The target is a putative bacterial transcriptional regulator of the ArsR family. Its modelled binding site was mostly helical, bordered by loop and strand residues.

Target sequence: MTDPGADVFKALADPTRRKILDELAERDGQTLFEICSRLAMRHQLGSSRQAISQHLDVLIAAGLVTSRREGRYKFHQLDTTPLAHLTDRWKKPEN

The binder was a nanobody, numbered here sequentially along its chain, which began as: EVQLVESGGGVVQPGGSLRLSCAASGFTVSDYPMYWYRQAAGIERELIASISPRGYILYVDSVKGRFTISRDNSENTMYLQMNSLRAEDTGLYYCARTDAEDEDSVSGFTYWGQGTLVTVSS

Folding the sequences together gives this model.
């Protein structure tokens, strides 16, 4: 799932994708509708549903977002596991 | 034959209250994402409240704590209870419905009501 940092760095470079992650950190398990509504109302982001769906695809490919289906709904969840690998990369030796 | 008919607008003094209704036909209100918008003169419509089919409710900060969205499936009606009204709340209020919520709905039709006028003035 995790490319050795390249996909995660690319995913985090975009400010809209960071705001998506912020919203999922605040309230995990959201549909595309809920993410779009929160971005529009809380961040004044007029991005289309198609654009947000494409951002979610990038975040999923980087391992930062997972999804599950429940009935007719697809819920997106935050997964910070790839971020732990990044912090380990530059972790100072214990002293 | 999807129709949305707003009612309940009127003239009210600052600090007053109004309850708007959005009567729906051609669909069940709890099956679709539904919204309240408002439009002041010369300004684009502003999304102010939403309710998802599963009951997730969101408000813009300017109305949070003063406005309450709700729905009543037995009357097939969505409501907006507006308390502590201010002059800046003056405008045409619209209800709206979009396509059913799912991950494949990246664009779709928006169905609008005709609007109901709210005037907050002394």
């Amino acid at each position: 799932m995790t490319d050795p940092g390249a996909d995660v760095f690319k995913a985090l470079a975009d400010p809209t994708r960071r705001k998506i992650l912020d919203e999922l950190a605040e309230r995990d398990g959201q549909t595309l509708f809920e993410i779009c509504s929160r971005l529009a109302m809380r961040h004044q982001l007029g991005s289309s549903r198609q654009a947000i769906s494409q951002h979610l695809d990038v975040l999923i490919a980087a391992g930062l977002v997972t999804s599950r289906r429940e009935g007719r709904y697809k819920f997106h969840q935050l997964d910070t596991t790839p971020l732990a690998h990044l912090t380990d990369r530059w972790k100072k030796p214990e002293n | 034959e999807v129709q949305l008919v707003e009612s309940g607008g009127g003239v009210v003094q600052p600090g007053g209250s109004l309850r708007l209704s959005c009567a729906a036909s051609g669909f069940t209100v709890s099956d679709y994402p539904m919204y309240w918008y408002r439009q002041a003169a010369g300004i684009e419509r502003e999304l102010i409240a939403s309710i998802s089919p599963r009951g997730y409710i969101l408000y813009v900060d300017s109305v949070k704590g003063r406005f309450t969205i709700s729905r009543d499936n037995s009357e097939n009606t969505m409501y907006l209870q507006m308390n502590s009204l201010r002059a800046e709340d003056t405008g045409l209020y619209y209800c709206a419905r979009t396509d059913a919520e799912d991950e494949d709905s990246v664009s779709g039709f928006t169905y609008w009501g005709q609007g109901t006028l709210v005037t907050v003035s002394s």

All structures and binding outcomes described here were calculated, not measured.

At the start, binder P33 and Y35 in CDR1 and S52 in CDR2 surrounded target F33. Binder R54, Y56 and L58 in CDR2 lay along the target helix bearing E34, S37, R38 and M41, while CDR3 reached target R49 and Q50. Each variant was compared with the baseline, the best design up to that point.

## Variant 1: Y56F and S107D

With Y56F and S107D together, predicted binding was essentially unchanged. Binder F56 still rested against target R27 and E34 but lacked the hydroxyl that had hydrogen-bonded to target R38. Binder position 107, previously without a stable contact, gained a hydrogen bond to the backbone of target R49. Neither substitution was kept.

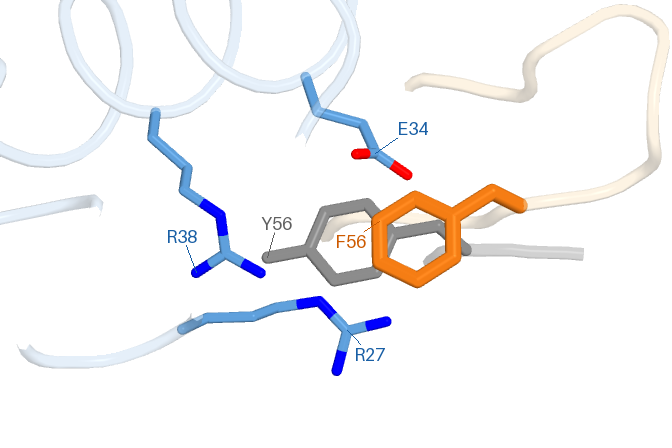
Y56F beside target R27, E34 and R38, with the old side chain gray, the new one orange and target residues blue. The close-ups each come from a single predicted structure, whose polar contacts are dashed; only those that persist from model to model count as bonds in the text.

## Variant 2: Y56F

Y56F alone was predicted to be tolerated, and the baseline stayed as it was. Packing against target R27 and E34 again survived while the bond to target R38 disappeared, suggesting that the hydroxyl contributed little.

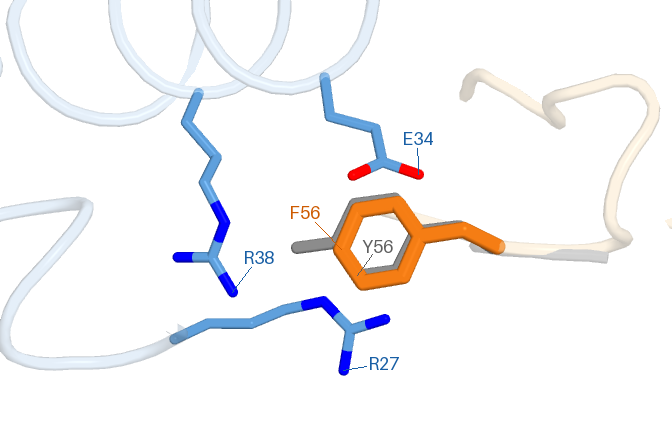
Y56F with target R27, E34 and R38.

## Variant 3: Y35D and E101Y

The pair Y35D and E101Y was predicted to be severely damaging. Binder Y35 had leaned on target F33, and binder E101 had only grazed target R72. The variant could not be placed reliably. Putting a charge beside a hydrophobic ring may have been costly, but neither substitution was tested alone.

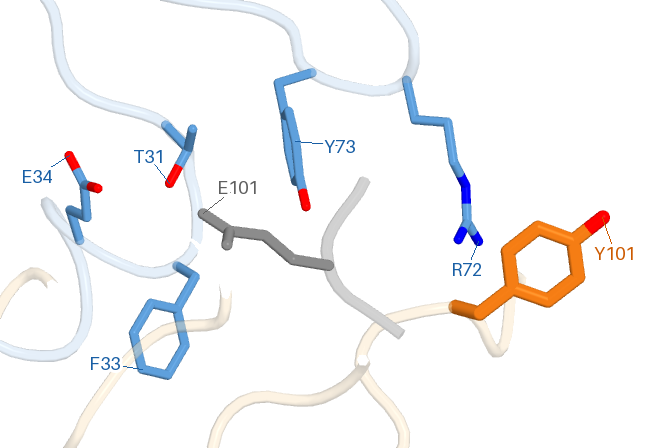
E101Y, laid onto the baseline's pose, near target T31, F33, E34, R72 and Y73.

## Variant 4: T110D

T110D in CDR3 improved predicted binding and became the baseline. Threonine had made no lasting contact, whereas aspartate formed a salt bridge with target R49. Binder Y35 and the backbone of binder S107 also gained hydrogen bonds to that arginine, and binder E101 paired with target R72. A complementary charge probably helped organize the contacts around target R49.

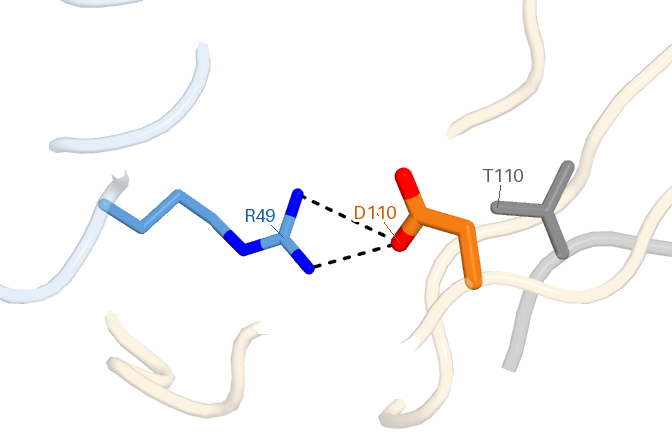
T110D with target R49.

## Variant 5: D99L

D99L was predicted to be harmless but was not carried forward. The aspartate had only brushed target R49, and leucine found no steady partner. Unlike binder D110, this CDR3 acid seemed too peripheral for its charge to matter.

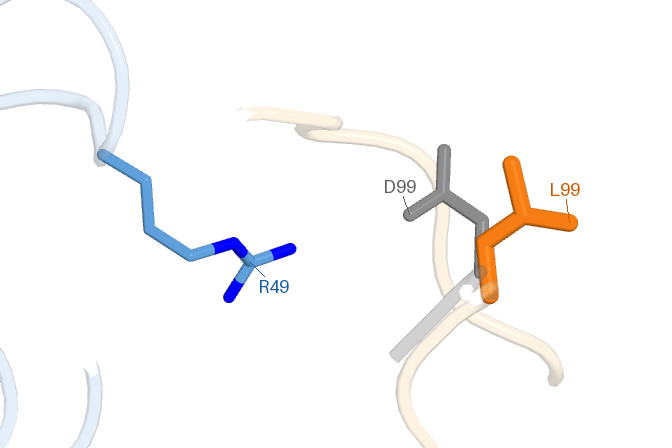
D99L with target R49.

## Variant 6: P33E

The calculation disfavored P33E. Glutamate lay against target F33 as proline had, but binder Y35 and S50 lost contact with that ring, and Y35 lost its bond to target R49. New contacts from binder P53 and T98 apparently did not compensate. A carboxylate may have unsettled the packing around the target's phenylalanine.

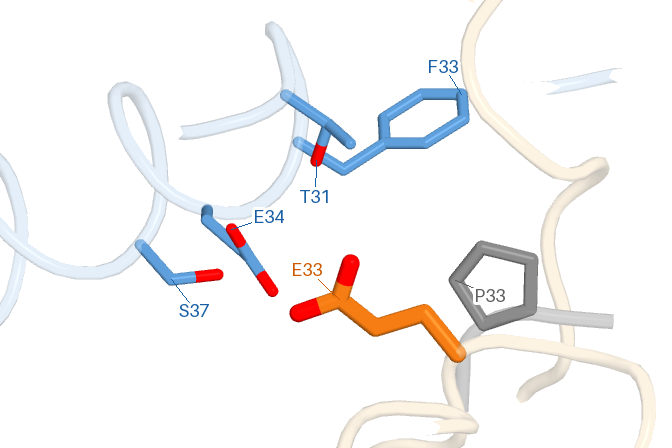
Binder substitution P33E near target T31, F33, E34 and S37.

## Variant 7: Y56R and V106P

Combining Y56R with V106P greatly improved predicted binding, and both entered the baseline. Where tyrosine had touched target R27 and E34 and bonded to R38, binder R56 formed a salt bridge with target E34 and packed against target F33, despite the two positive target arginines nearby. At binder position 106, packing against target Q50 gave way to a hydrogen bond between their backbones.

Binder L47 and L58 also extended their packing, although binder Y35 lost its bond to target R49. Charge pairing and a proline-stiffened CDR3 are both plausible causes, and their shares could not be separated.

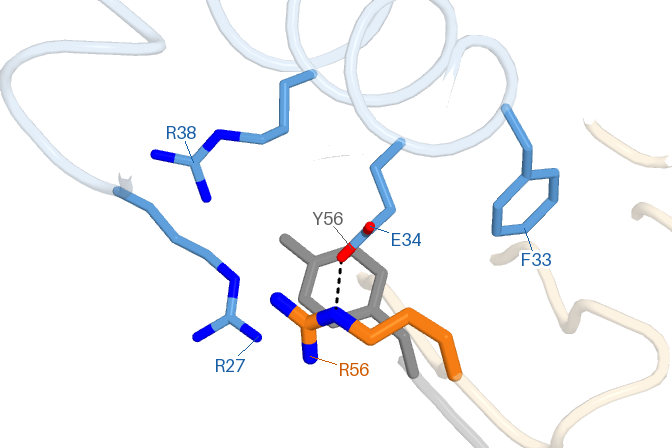
Y56R among target R27, F33, E34 and R38.

## Variant 8: G108Q

G108Q left predicted binding about the same and was not adopted. Glycine had scarcely reached target R49, while glutamine settled against target S48. There appeared to be room for a side chain here, but little reward for adding this one.

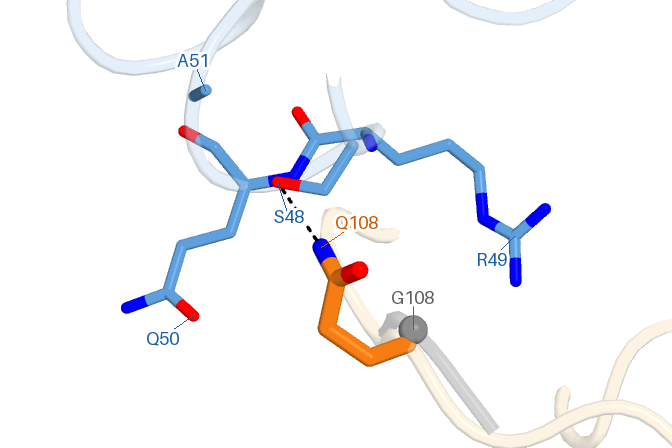
G108Q near target S48, R49, Q50 and A51.

## Variant 9: S52M and P106L

S52M with P106L was computed to be highly unfavorable. Binder position 52 gave up target F33 for a glancing contact with target T31, and binder L106 touched target Q50 without proline's backbone bond. The pose shifted, bringing new packing elsewhere but breaking the salt bridge from binder R54 to target E34 and separating binder S50 from target F33 and S37. Either larger side chain could have displaced the nanobody.

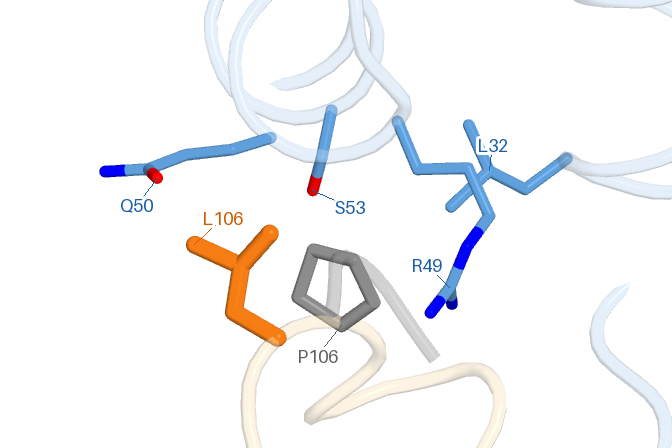
P106L near target L32, R49, Q50 and S53.

## Variant 10: L58M and S105V

Predicted binding was sharply reduced by L58M with S105V. Methionine kept leucine's contacts with target F33, S37, R38 and M41 and added E34, while binder position 105 remained marginal to target L32 and R49. Elsewhere, binder R56 left target F33 and binder S107 lost its backbone bond to target R49, so the harm may have been indirect.

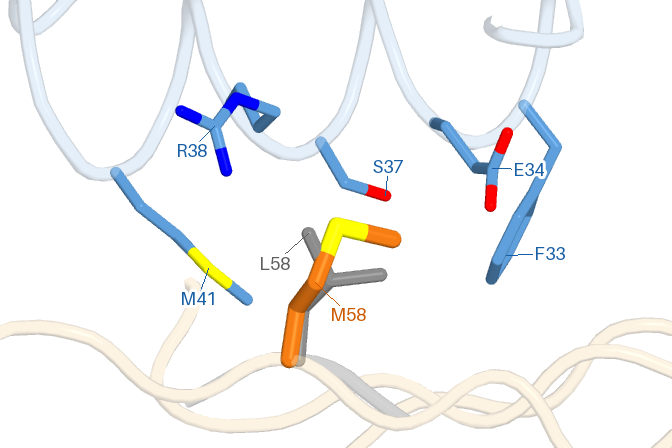
L58M against target F33, E34, S37, R38 and M41.

## Variant 11: L58I and D110E

L58I and D110E, both chemically conservative, were together strongly disfavored by the calculation. Isoleucine retained target R38 and M41 and gained E34, but lost F33 and S37. Binder E110 preserved the salt bridge to target R49. Isoleucine's branching near the backbone was thus the likelier problem, though the longer acid could have contributed.

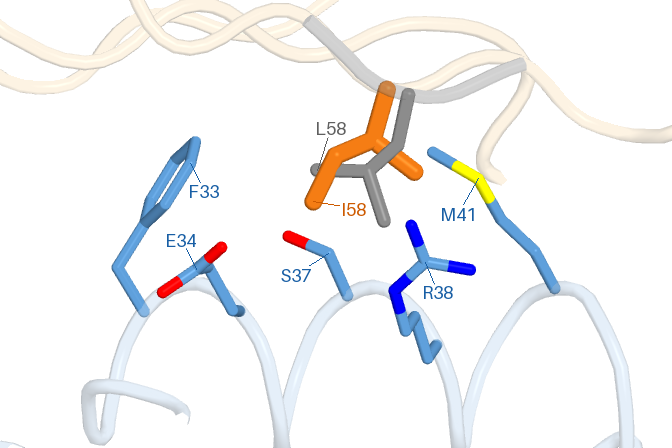
L58I against target F33, E34, S37, R38 and M41.

## Variant 12: R54F and D110L

R54F plus D110L was predicted to be very harmful. Binder F54 still touched target Y73 but lost arginine's packing on target F75 and its salt bridge to target E34. Binder L110 made no stable contact in place of the bridge to target R49. Hydrophobic side chains were probably poor replacements opposite these charges.

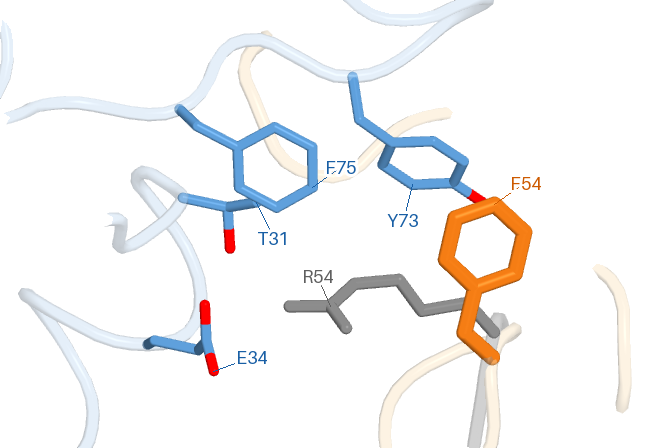
R54F near target T31, E34, Y73 and F75.

## Variant 13: Y59R and D104K

Introducing Y59R and D104K greatly reduced predicted binding and left no dependable model of the complex. Binder Y59 had hardly met target M41, whereas binder D104 had packed against target T31 and K74 and bonded to the backbones of target L32 and K74. Lysine cannot accept such bonds and would face another positive charge, making D104K the more plausible, though unproven, cause.

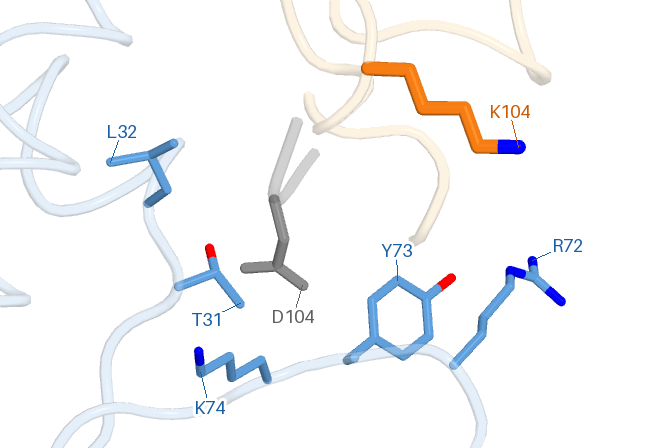
D104K, laid onto the baseline's pose, near target T31, L32, R72, Y73 and K74.

## Variant 14: L58V

On its own, L58V was predicted to be severely damaging. Valine still met target S37, R38 and M41 but no longer reached F33. Binder R56 also lost that ring, and binder L47 lost target S37 and A40. Leucine's length and shape seemed to support the surrounding packing, consistent with the methionine and isoleucine variants.

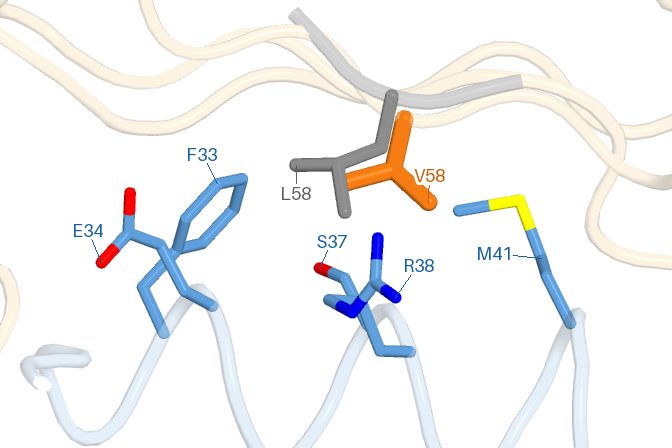
L58V with target F33, E34, S37, R38 and M41.

## Variant 15: E103Y

The calculation strongly disfavored E103Y. Glutamate had fitted against target T31, F33 and Y73, hydrogen-bonding to T31 and pairing its backbone with that of F33. No trustworthy pose emerged with tyrosine, whose bulky ring may have prevented this close approach of CDR3.

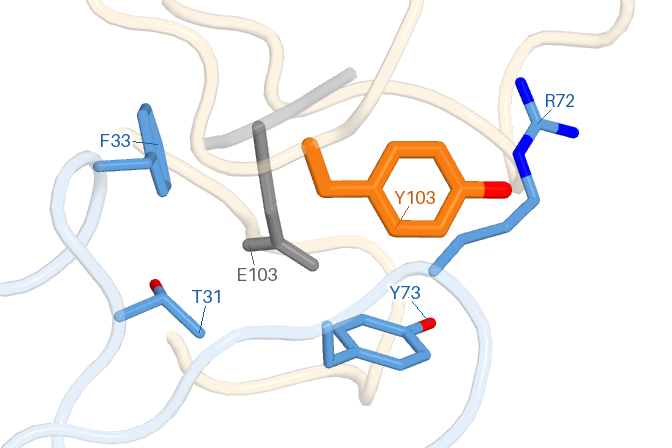
E103Y, laid onto the baseline's pose, near target T31, F33, R72 and Y73.

## Variant 16: F109D

F109D was computed to be very unfavorable. Phenylalanine had only skimmed target R49, aspartate made no steady contact, and binder L58 lost target S37. These small changes did not explain so large an effect; the ring may have supported CDR3 from within the nanobody.

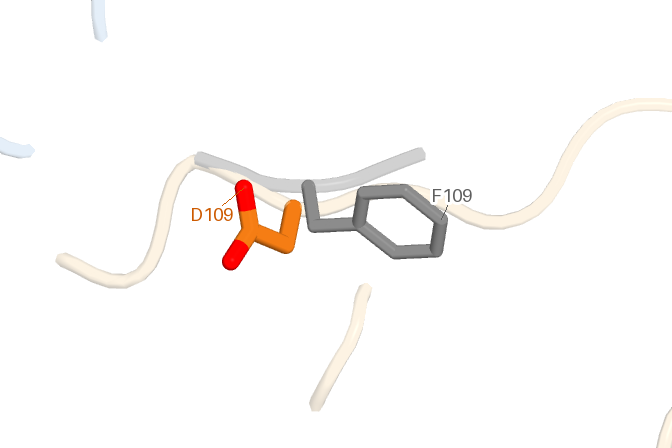
F109D, with no target residue close enough to be drawn.

## Variant 17: T98S and F109T

With T98S and F109T, predicted binding was reduced. Binder position 98 exchanged packing on target R49 for a hydrogen bond, and position 109 lost its faint contact with that arginine. Binder S107 gained a bond to it too, but binder D104 and P106 lost theirs to the backbones of target L32 and Q50, respectively. Either substitution may have altered the shape of CDR3.

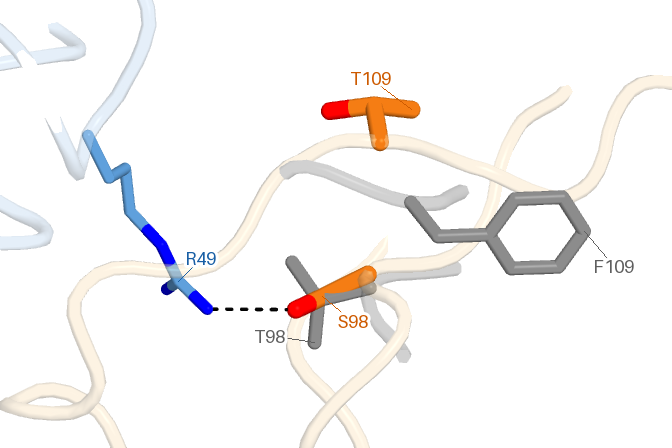
T98S and F109T with target R49.

## Variant 18: Y59H and P106E

Y59H together with P106E was predicted to be highly damaging. Histidine, like tyrosine, only grazed target M41. Binder E106 kept the backbone bond to target Q50 and added packing there, plus packing and a hydrogen bond at target S53. However, binder D104 lost its bond to target L32, and binder E103 neared the like-charged target E34. Losing proline's rigidity might have outweighed the extra contacts, although Y59H could not be excluded.

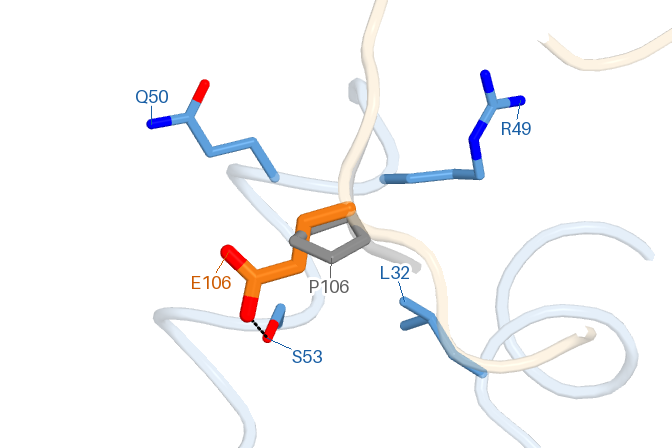
P106E near target L32, R49, Q50 and S53.

## What the predictions favored

The best design carried T110D, Y56R and V106P. Its predicted binding was greatly improved over the start, and its interface was modelled with confidence.

Final sequence: EVQLVESGGGVVQPGGSLRLSCAASGFTVSDYPMYWYRQAAGIERELIASISPRGRILYVDSVKGRFTISRDNSENTMYLQMNSLRAEDTGLYYCARTDAEDEDSPSGFDYWGQGTLVTVSS

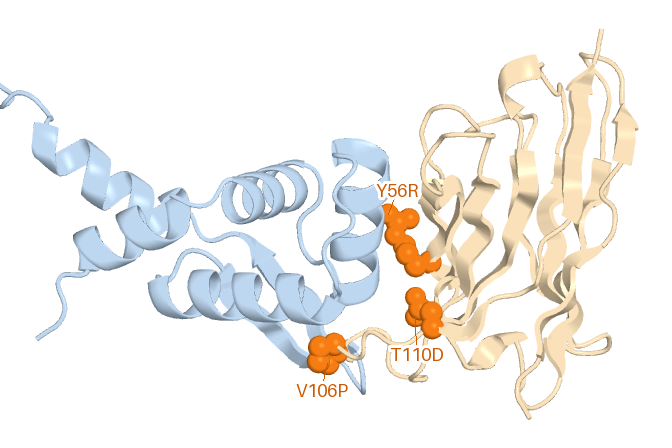
The whole final complex, with the target pale blue, the binder pale orange and side chains that differ from the start as orange spheres.

The predictions favored a close fit around target F33, supplied by binder P33, Y35, S50, S52, R56, L58 and E103. Leucine was preferred at binder position 58, where it covered the helix as far as target M41, alongside framework L47 and V60. Around this core, the calculation favored complementary charges: arginines at binder positions 54 and 56 facing target E34, and aspartate at 110 facing target R49. In CDR3, it favored acidic E103 and D104 hydrogen-bonding around target T31 to F33, P106 meeting the backbone of target Q50, and an aromatic F109. Single substitutions supported binder P33, L58, E103, F109 and D110; the other preferences rested on paired substitutions or modelled contacts.

The predictions argued against acids at binder positions 33, 35 and 109, added bulk at 52 or 103, reshaping L58, replacing P106, reversing the charge at 104 and trading salt bridges for hydrophobic residues, with the same caution for paired changes. Binder positions 99 and 108 tolerated the substitutions tried, but extra contacts alone were no guarantee of better predicted binding.